The starting design is an antibody Fv, a pair of heavy and light variable domains, modelled against a bacterial XRE family transcriptional regulator.

Target sequence: MLDNKISVYRAEKKMTQQELADAVGVSRQTILSIEKNRYNPSLILAIKIAKAVDKPIMDVFDYKEE

Starting design: VH: QVQLQQSGAELVKPGASVKLSCKASGYTFTKYHIHWVKQRPGQGLEWIGEIDPQYGTANYNQIFEGKATLTVDKSSTTAYLQLSSLTSEDSAVYYCARVILFIPSADYWGQGTSVTVSS VL: DIVMTQSPSSLTVTAGEKVTMTCKSSQSLYLSELKFSLVTWYQQIPGQPPKLLIYWDSKRHSGVPDRFTGSGSGTDFTLTISSVQAEDLAVYYCQNVFEYPPTFGVGTKLELK

Modelled complex:
Amino acid sequence: MLDNKISVYRAEKKMTQQELADAVGVSRQTILSIEKNRYNPSLILAIKIAKAVDKPIMDVFDYKEE
Amino acid sequence: QVQLQQSGAELVKPGASVKLSCKASGYTFTKYHIHWVKQRPGQGLEWIGEIDPQYGTANYNQIFEGKATLTVDKSSTTAYLQLSSLTSEDSAVYYCARVILFIPSADYWGQGTSVTVSS
Amino acid sequence: DIVMTQSPSSLTVTAGEKVTMTCKSSQSLYLSELKFSLVTWYQQIPGQPPKLLIYWDSKRHSGVPDRFTGSGSGTDFTLTISSVQAEDLAVYYCQNVFEYPPTFGVGTKLELK
Repeated sequence: MLDNKISVYRAEKKMTQQELADAVGVSRQTILSIEKNRYNPSLILAIKIAKAVDKPIMDVFDYKEE
Repeated sequence: QVQLQQSGAELVKPGASVKLSCKASGYTFTKYHIHWVKQRPGQGLEWIGEIDPQYGTANYNQIFEGKATLTVDKSSTTAYLQLSSLTSEDSAVYYCARVILFIPSADYWGQGTSVTVSS
Repeated sequence: DIVMTQSPSSLTVTAGEKVTMTCKSSQSLYLSELKFSLVTWYQQIPGQPPKLLIYWDSKRHSGVPDRFTGSGSGTDFTLTISSVQAEDLAVYYCQNVFEYPPTFGVGTKLELK
């Protein structure tokens, strides 16, 4: 199970979903899907997202085995 | 319960094609990639490629480009591996596996499908 | 492509012995953002599909006995079984998951006397 706090940290930086999408090279729809737990990012994309919101990757994403 | 149920053994002639299936159940099909892995008798594992079931996009090991085609059917939660222009080198067990992208590692594997190419 | 070199090719041991097998990658698999190397270990019991043992060089997958320990960093990785059981008879594969293609080593076969 992979949870995330992207929306929280994105809002702290006053970024829109479109602005985050542009920063990491994906569509806004992809960011929305990840935020809603409808799509799991690759590790590389997760790293880019964490850097874009200036947080360590393990603060942004929480992986727990099921 | 997560399960990947693969199609039955295939005995095929050189030059033919075969399409193997991998039926996924017990989880949200579009949240995980499917990897395909080849294992020739008495030999190691060889990564064929992966497919993203959400978008149907595949990524291949270059040595299998032109040999392997990966597809999915979201409505039946089934992944497919098609092998074309079969030769004896294609005789192997073929596995599908569910991959946790964030890790990334294959946490569940199908039972394998044996393909035997005989003249 | 990243080459994963496993050694030895086979081991024959007595039940209860400690065994160590190695995996070397042709380049570093260390990811500083994660603070782990992206190497995975699988166990394949004869006649069965591979089974996930270790991810992120040392993290034990759920249900894997604690006698299995992954260690190492960068290019040099080890899998240790502290006290071999009969059920551990298998081939063990390491896999690069750092970059495409995610290549496997050729495996180390573990046999009991």

Numbering runs sequentially along each chain, and residues not marked heavy or light are the target's. All structures and binding effects here are computed rather than measured, and may be mistaken.

In CDR-H3, heavy F102 sits among the hydrophobic target residues L2, L43, A46, I57, M58, F61 and Y63. Heavy I100 and I103 touch Y63, and heavy L101 touches P41. Light L31, L34 and L38 of CDR-L1 gather around the helical L43, while light E33 forms a salt bridge with K51. Heavy K31, D52, Q54 and Y55 meet the loop from N37 to N40, and light Y55, H61 and S62 hydrogen-bond to E65 near the target's C-terminus.

## Design 1: light L34→R

The light L34→R edit in CDR-L1 is predicted to compromise affinity for the target. The leucine lies against L43 and M58, and with arginine the complex cannot be modelled reliably. A charged group probably suits this nonpolar surface poorly, and the starting design stays.

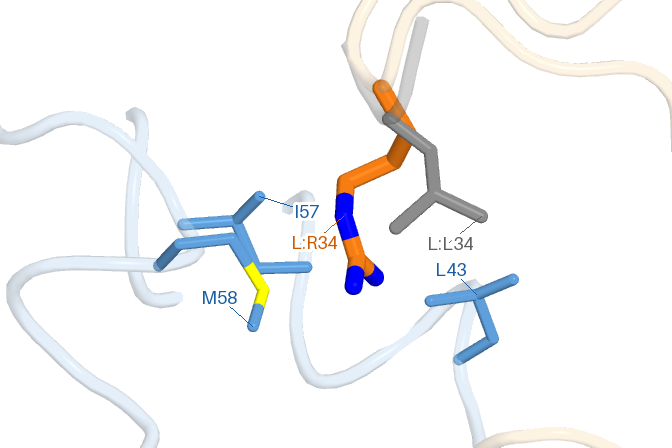
Light L34→R, laid onto the earlier pose near L43, I57 and M58, with the old side chain gray, the new one orange and target residues blue. Only one of the repeated predictions is pictured each time, with dashes for its possible hydrogen bonds; the text counts only contacts that most of the models share.

## Design 2: heavy F102→I

Probably, heavy F102→I leaves the binder holding the target about as tightly in the model. Isoleucine keeps L2, L43, A46, F61 and Y63 but no longer reaches I57 or M58. New contacts, heavy K31 with N40 and heavy L101 with S42, may offset the smaller side chain. The edit is not kept.

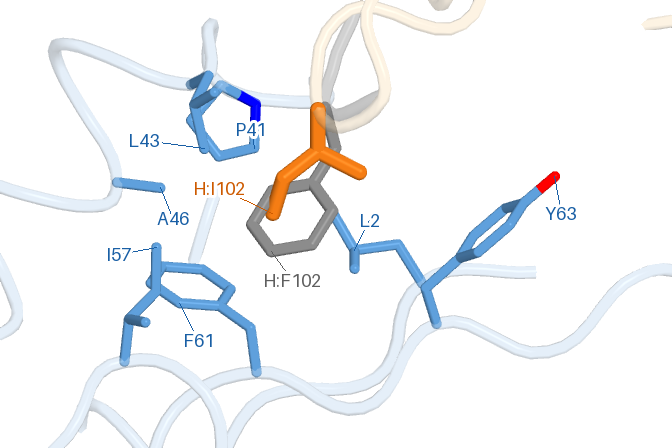
Heavy F102→I among target L2, L43, A46, F61 and Y63.

## Design 3: heavy F102→Y, light L38→D

The variant with heavy F102→Y and light L38→D is set against the starting design, and its predicted binding is far inferior. No dependable binding geometry emerges. One edit brings a hydroxyl to the hydrophobic pocket and the other a carboxylate beside L43. Either could be costly to shield from water, and both are dropped.

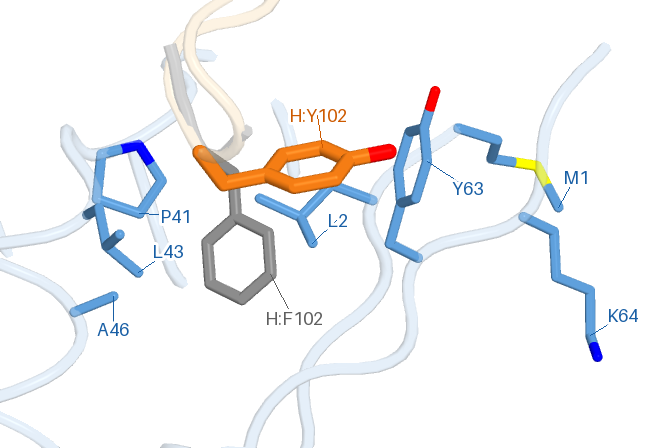
Heavy F102→Y, laid onto the earlier pose near L2, L43, A46 and Y63.

## Design 4: light H61→Y

Light H61→Y in CDR-L2 has a roughly neutral influence on predicted binding. The histidine's hydrogen bond to E65 gives way to tyrosine resting against the same residue. The exchange appears even, and histidine stays.

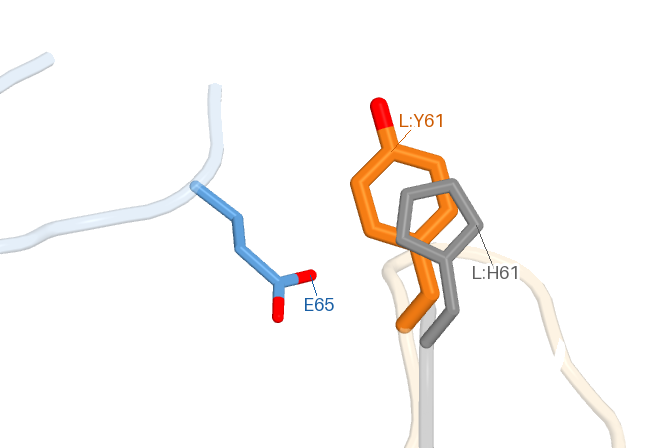
Light H61→Y beside target E65.

## Design 5: heavy Q54→F, light S62→R

What heavy Q54→F and light S62→R do to predicted binding is strengthen it greatly. Phenylalanine takes over the glutamine's contact with Y39, setting one aromatic ring against another. Arginine retains the serine's backbone hydrogen bond to E65, lies along E65 and E66, and bonds to the E66 backbone, bringing positive charge to an acidic tail.

Elsewhere, heavy Y55 gains a hydrogen bond to T30 and heavy L101 reaches S42, while light H61 loses its bond to E65. Either edit could account for the gain, and both enter the best design so far.

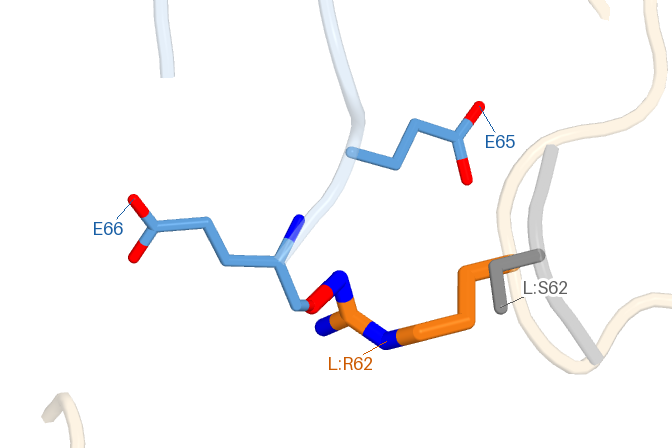
Light S62→R alongside target E65 and E66.

## Design 6: heavy I103→V, light Y55→D

The heavy I103→V and light Y55→D edits together severely compromise predicted affinity. Valine still touches Y63, as isoleucine does. The framework tyrosine, however, lies against Y63 and E65 and hydrogen-bonds to the latter, whereas aspartate places a negative charge near that glutamate. Repulsion is a likely cause, though it is not isolated. Neither edit is kept.

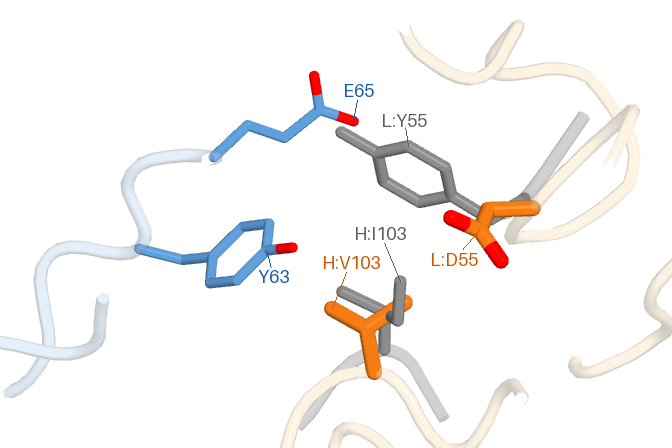
Light Y55→D and heavy I103→V near target Y63 and E65.

## Design 7: heavy K31→T, heavy F54→V

Heavy K31→T with heavy F54→V probably leaves the binder gripping the target less tightly, by prediction. The CDR-H1 lysine touches R38 and hydrogen-bonds with N37 and N40, but threonine only grazes R38 and N40. Valine loses the phenylalanine's contact with Y39, and heavy D52 no longer rests against that ring. The shorter side chains seem unable to reach the loop, and both are discarded.

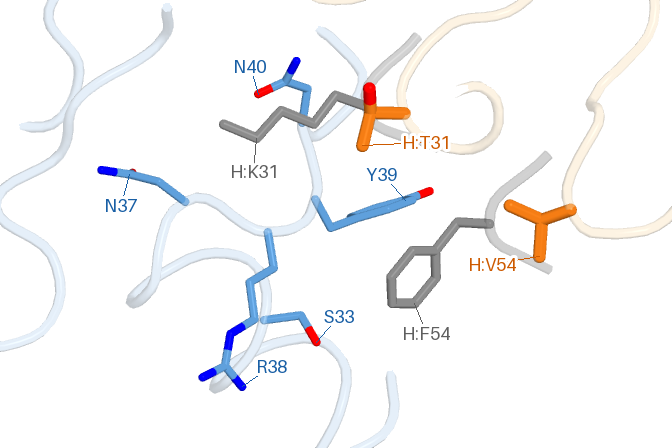
Heavy K31→T and F54→V facing the target loop from N37 to N40.

## Design 8: light H61→Y

Light H61→Y, now in the presence of light R62, is compared with the best design so far, and its computed binding is essentially indistinguishable. Histidine only brushes E65 here, and tyrosine makes fuller contact to no evident benefit. Histidine again stays.

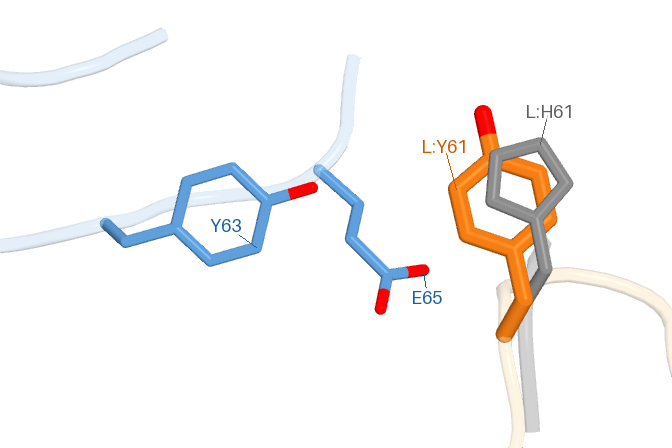
Light H61→Y near target Y63 and E65.

## Design 9: heavy L101→A, light F36→K

Heavy L101→A together with light F36→K favors binding in the prediction. Leucine leans on P41 and S42, whereas alanine forms a main-chain hydrogen bond with the L43 backbone. Removing bulk may let CDR-H3 settle closer. Light position 36, in CDR-L1, has no lasting target contact as either residue, so the contacts cannot explain any share it has. Both edits are carried forward.

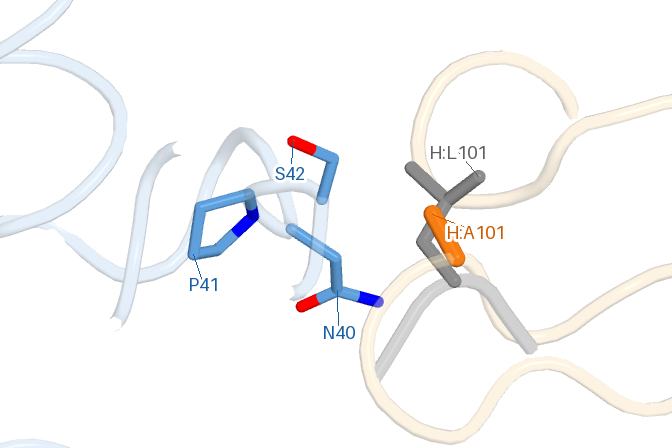
Heavy L101→A beside target N40, P41 and S42.

## Design 10: light L38→V, light Y55→W

The expected effect of light L38→V and light Y55→W on binding is to weaken it. Tryptophan preserves the contact and hydrogen bond with E65 and adds Y63. Valine, though, scarcely reaches L43, while light L31 loses I47 and light L34 loses M58. A loosened CDR-L1 may outweigh anything the larger ring offers, and the pair is set aside.

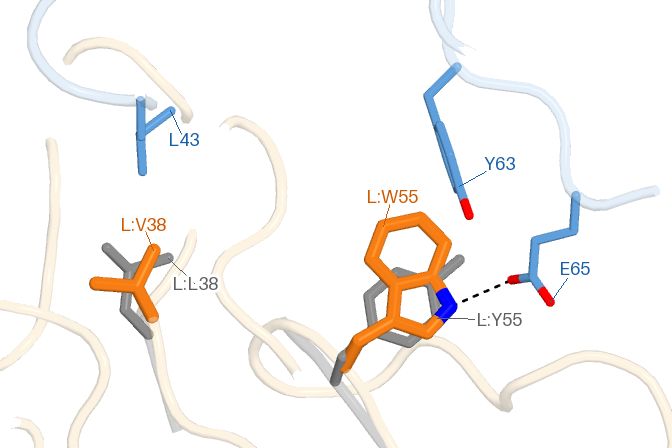
Light Y55→W and L38→V with target L43, Y63 and E65.

## Design 11: heavy A101→S, heavy F102→L

The heavy A101→S and heavy F102→L edits are predicted to compromise affinity sharply. Serine hydrogen-bonds to the P41 backbone, and the alanine's bond with L43 disappears. Leucine only skims the pocket that phenylalanine fills. Since the similarly sized isoleucine was tolerated earlier, shape or the neighbouring edit may matter more than volume. Neither is retained.

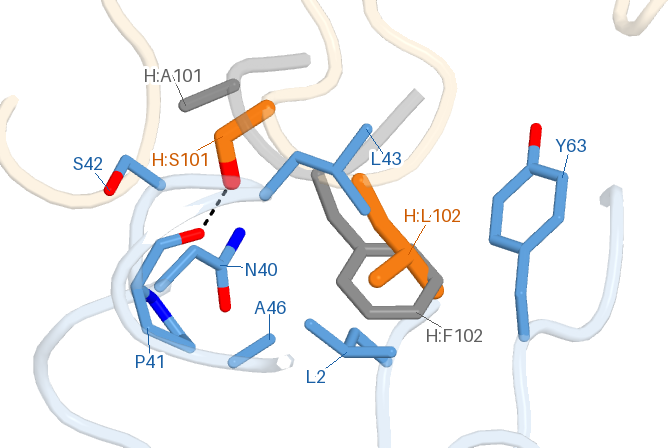
Heavy F102→L and A101→S near target L2, P41, L43, A46 and Y63.

## Design 12: heavy Y55→H

Probably, heavy Y55→H in CDR-H2 leaves the binder holding the target more tightly in the model. Histidine, like tyrosine, hydrogen-bonds to T30 and touches Y39. The differences lie elsewhere: heavy K31 gains contact with Y39 and N40 and a backbone-to-backbone bond with N40, while light Y55 loses its bond to E65. The smaller ring may let the heavy chain sit closer to the loop. This becomes the best design so far.

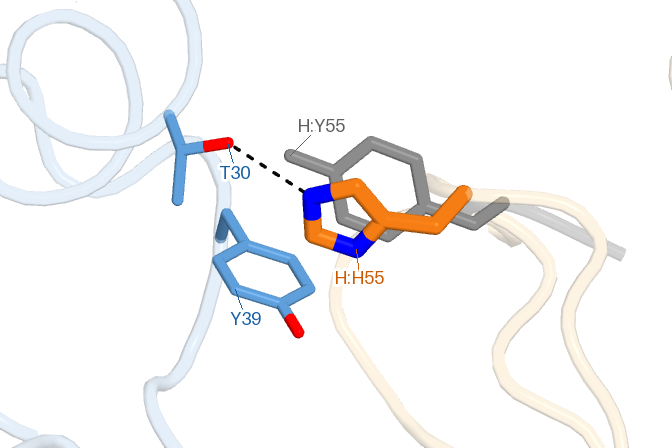
Heavy Y55→H with target T30 and Y39.

## Design 13: light R60→N

The light R60→N variant is set against the best design so far, and its predicted binding is about the same. Both side chains make only glancing contact with E65, so this CDR-L2 charge seems too peripheral to matter. Arginine stays.

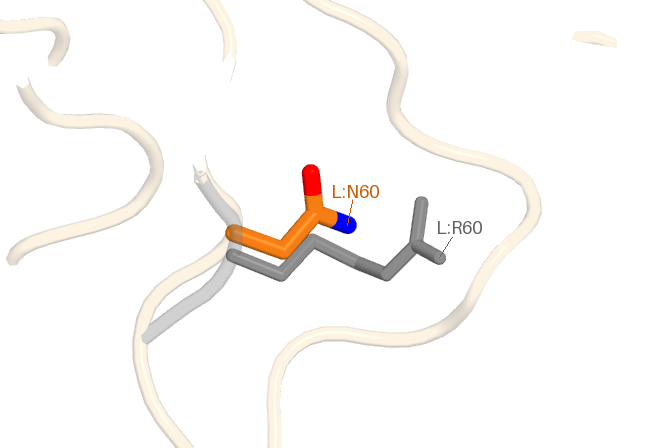
Light R60→N, with no target residue close enough to be drawn.

## Design 14: heavy F102→L, light L31→M

Heavy F102→L combined with light L31→M strongly disfavors binding, as computed. Leucine keeps only L2 and L43 of the pocket and lacks the backbone bond that phenylalanine now makes with P41. Methionine only brushes L43 and I47, where light L31 sits firmly. A poorly filled pocket is a plausible cause, though the edits are not separated, and both are dropped.

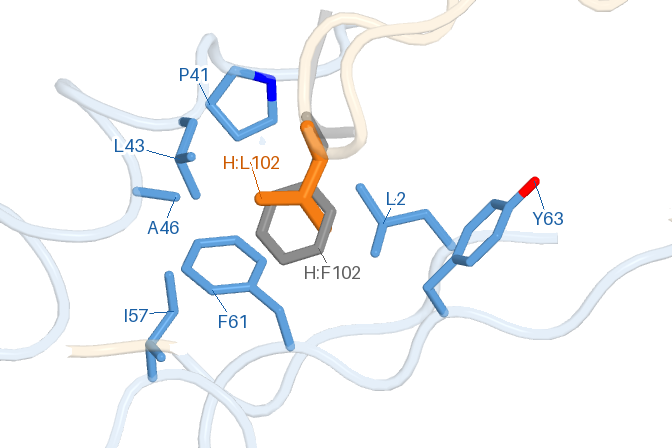
Heavy F102→L among target L2, P41, L43, A46, F61 and Y63.

## Design 15: heavy A101→K, light L38→Y

What heavy A101→K and light L38→Y do to modelled binding is weaken it greatly. Lysine lies against N40 and P41 and bonds to the N40 backbone, but the main-chain bonds from heavy 101 to L43 and heavy F102 to P41 both vanish. Tyrosine keeps the leucine's contact with L43. The added bulk may displace CDR-H3, and neither edit is kept.

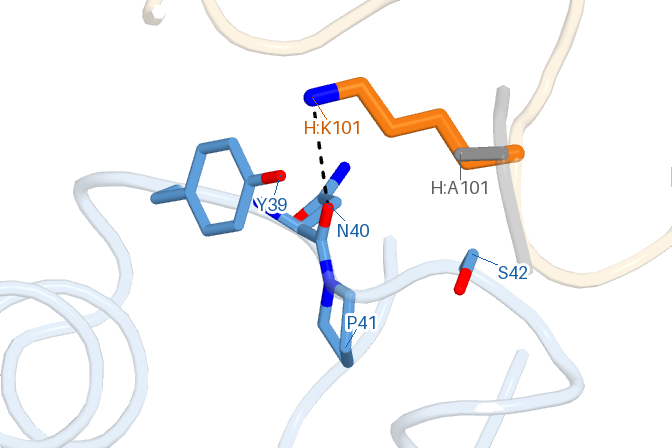
Heavy A101→K beside target Y39, N40, P41 and S42.

## Design 16: heavy K31→Q, light L31→P

The heavy K31→Q and light L31→P edits are expected to spare affinity for the target. Glutamine reproduces most of the lysine's contacts from N37 to N40, suggesting that reach and hydrogen bonding count for more than charge. Proline gives up L43 and I47, while heavy F54 gains T30. Light L31 may be dispensable, or the effects may cancel. The pair is not adopted.

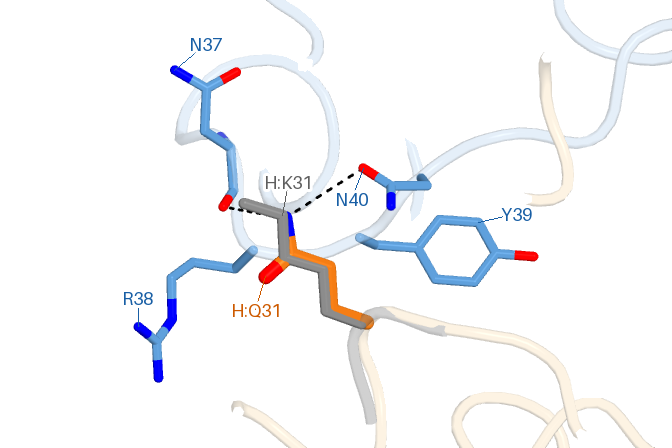
Heavy K31→Q along target N37, R38, Y39 and N40.

## Design 17: heavy K31→W, heavy D52→Y

Heavy K31→W with heavy D52→Y probably leaves the binder holding the target far less tightly, as modelled. Tryptophan lies against N37 and R38 but loses Y39 and the backbone-to-backbone bond with N40. Tyrosine trades the aspartate's hydrogen bond to Y39 for one to the N40 backbone. Heavy H55 also loses its bond to T30, and heavy F102 its bond to P41. The large rings may crowd the loop, and both are discarded.

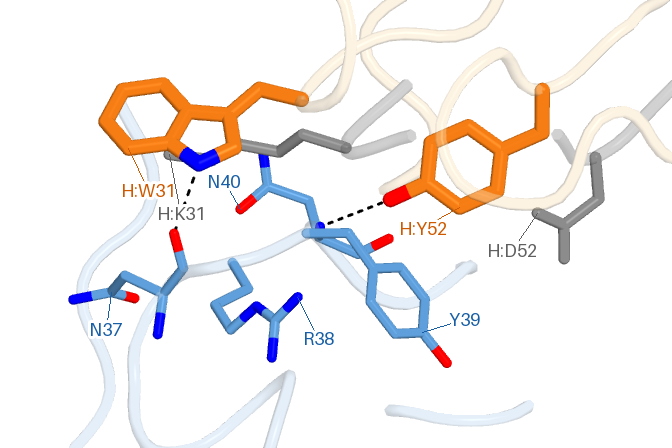
Heavy K31→W and D52→Y at the target loop from N37 to N40.

## The resulting design and the target's preferences

Design 12 is the best overall, carrying heavy Q54→F, Y55→H and L101→A with light F36→K and S62→R. Its interface is modelled with confidence, and its predicted binding is far better than that of the start.

Final design: VH: QVQLQQSGAELVKPGASVKLSCKASGYTFTKYHIHWVKQRPGQGLEWIGEIDPFHGTANYNQIFEGKATLTVDKSSTTAYLQLSSLTSEDSAVYYCARVIAFIPSADYWGQGTSVTVSS VL: DIVMTQSPSSLTVTAGEKVTMTCKSSQSLYLSELKKSLVTWYQQIPGQPPKLLIYWDSKRHRGVPDRFTGSGSGTDFTLTISSVQAEDLAVYYCQNVFEYPPTFGVGTKLELK

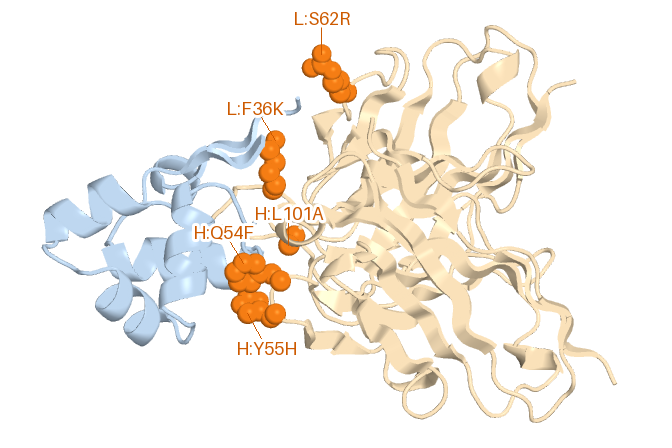
The final complex, with the target pale blue, the binder pale orange and side chains that differ from the start as orange spheres.

The predictions favor a hydrophobic core. Heavy 102 suits phenylalanine, with isoleucine tolerated in the starting background, and light 34 and 38 suit leucines against L43. Beside them, alanine at heavy 101 goes with backbone bonding to the target. At the loop around Y39, the models favor a long polar residue at heavy 31, aspartate at heavy 52, phenylalanine at heavy 54 and histidine at heavy 55. At the acidic tail they favor tyrosine at light 55 and arginine at light 62, while light 60 and 61 tolerate the changes tried.

Much of this rests on paired edits, so the cautions are inferences too. The predictions argue against charge beside L43, acid near E65, and leucine or tyrosine at heavy 102. They also discourage serine or lysine at heavy 101, and side chains too short to reach the Y39 loop or bulky enough to crowd it.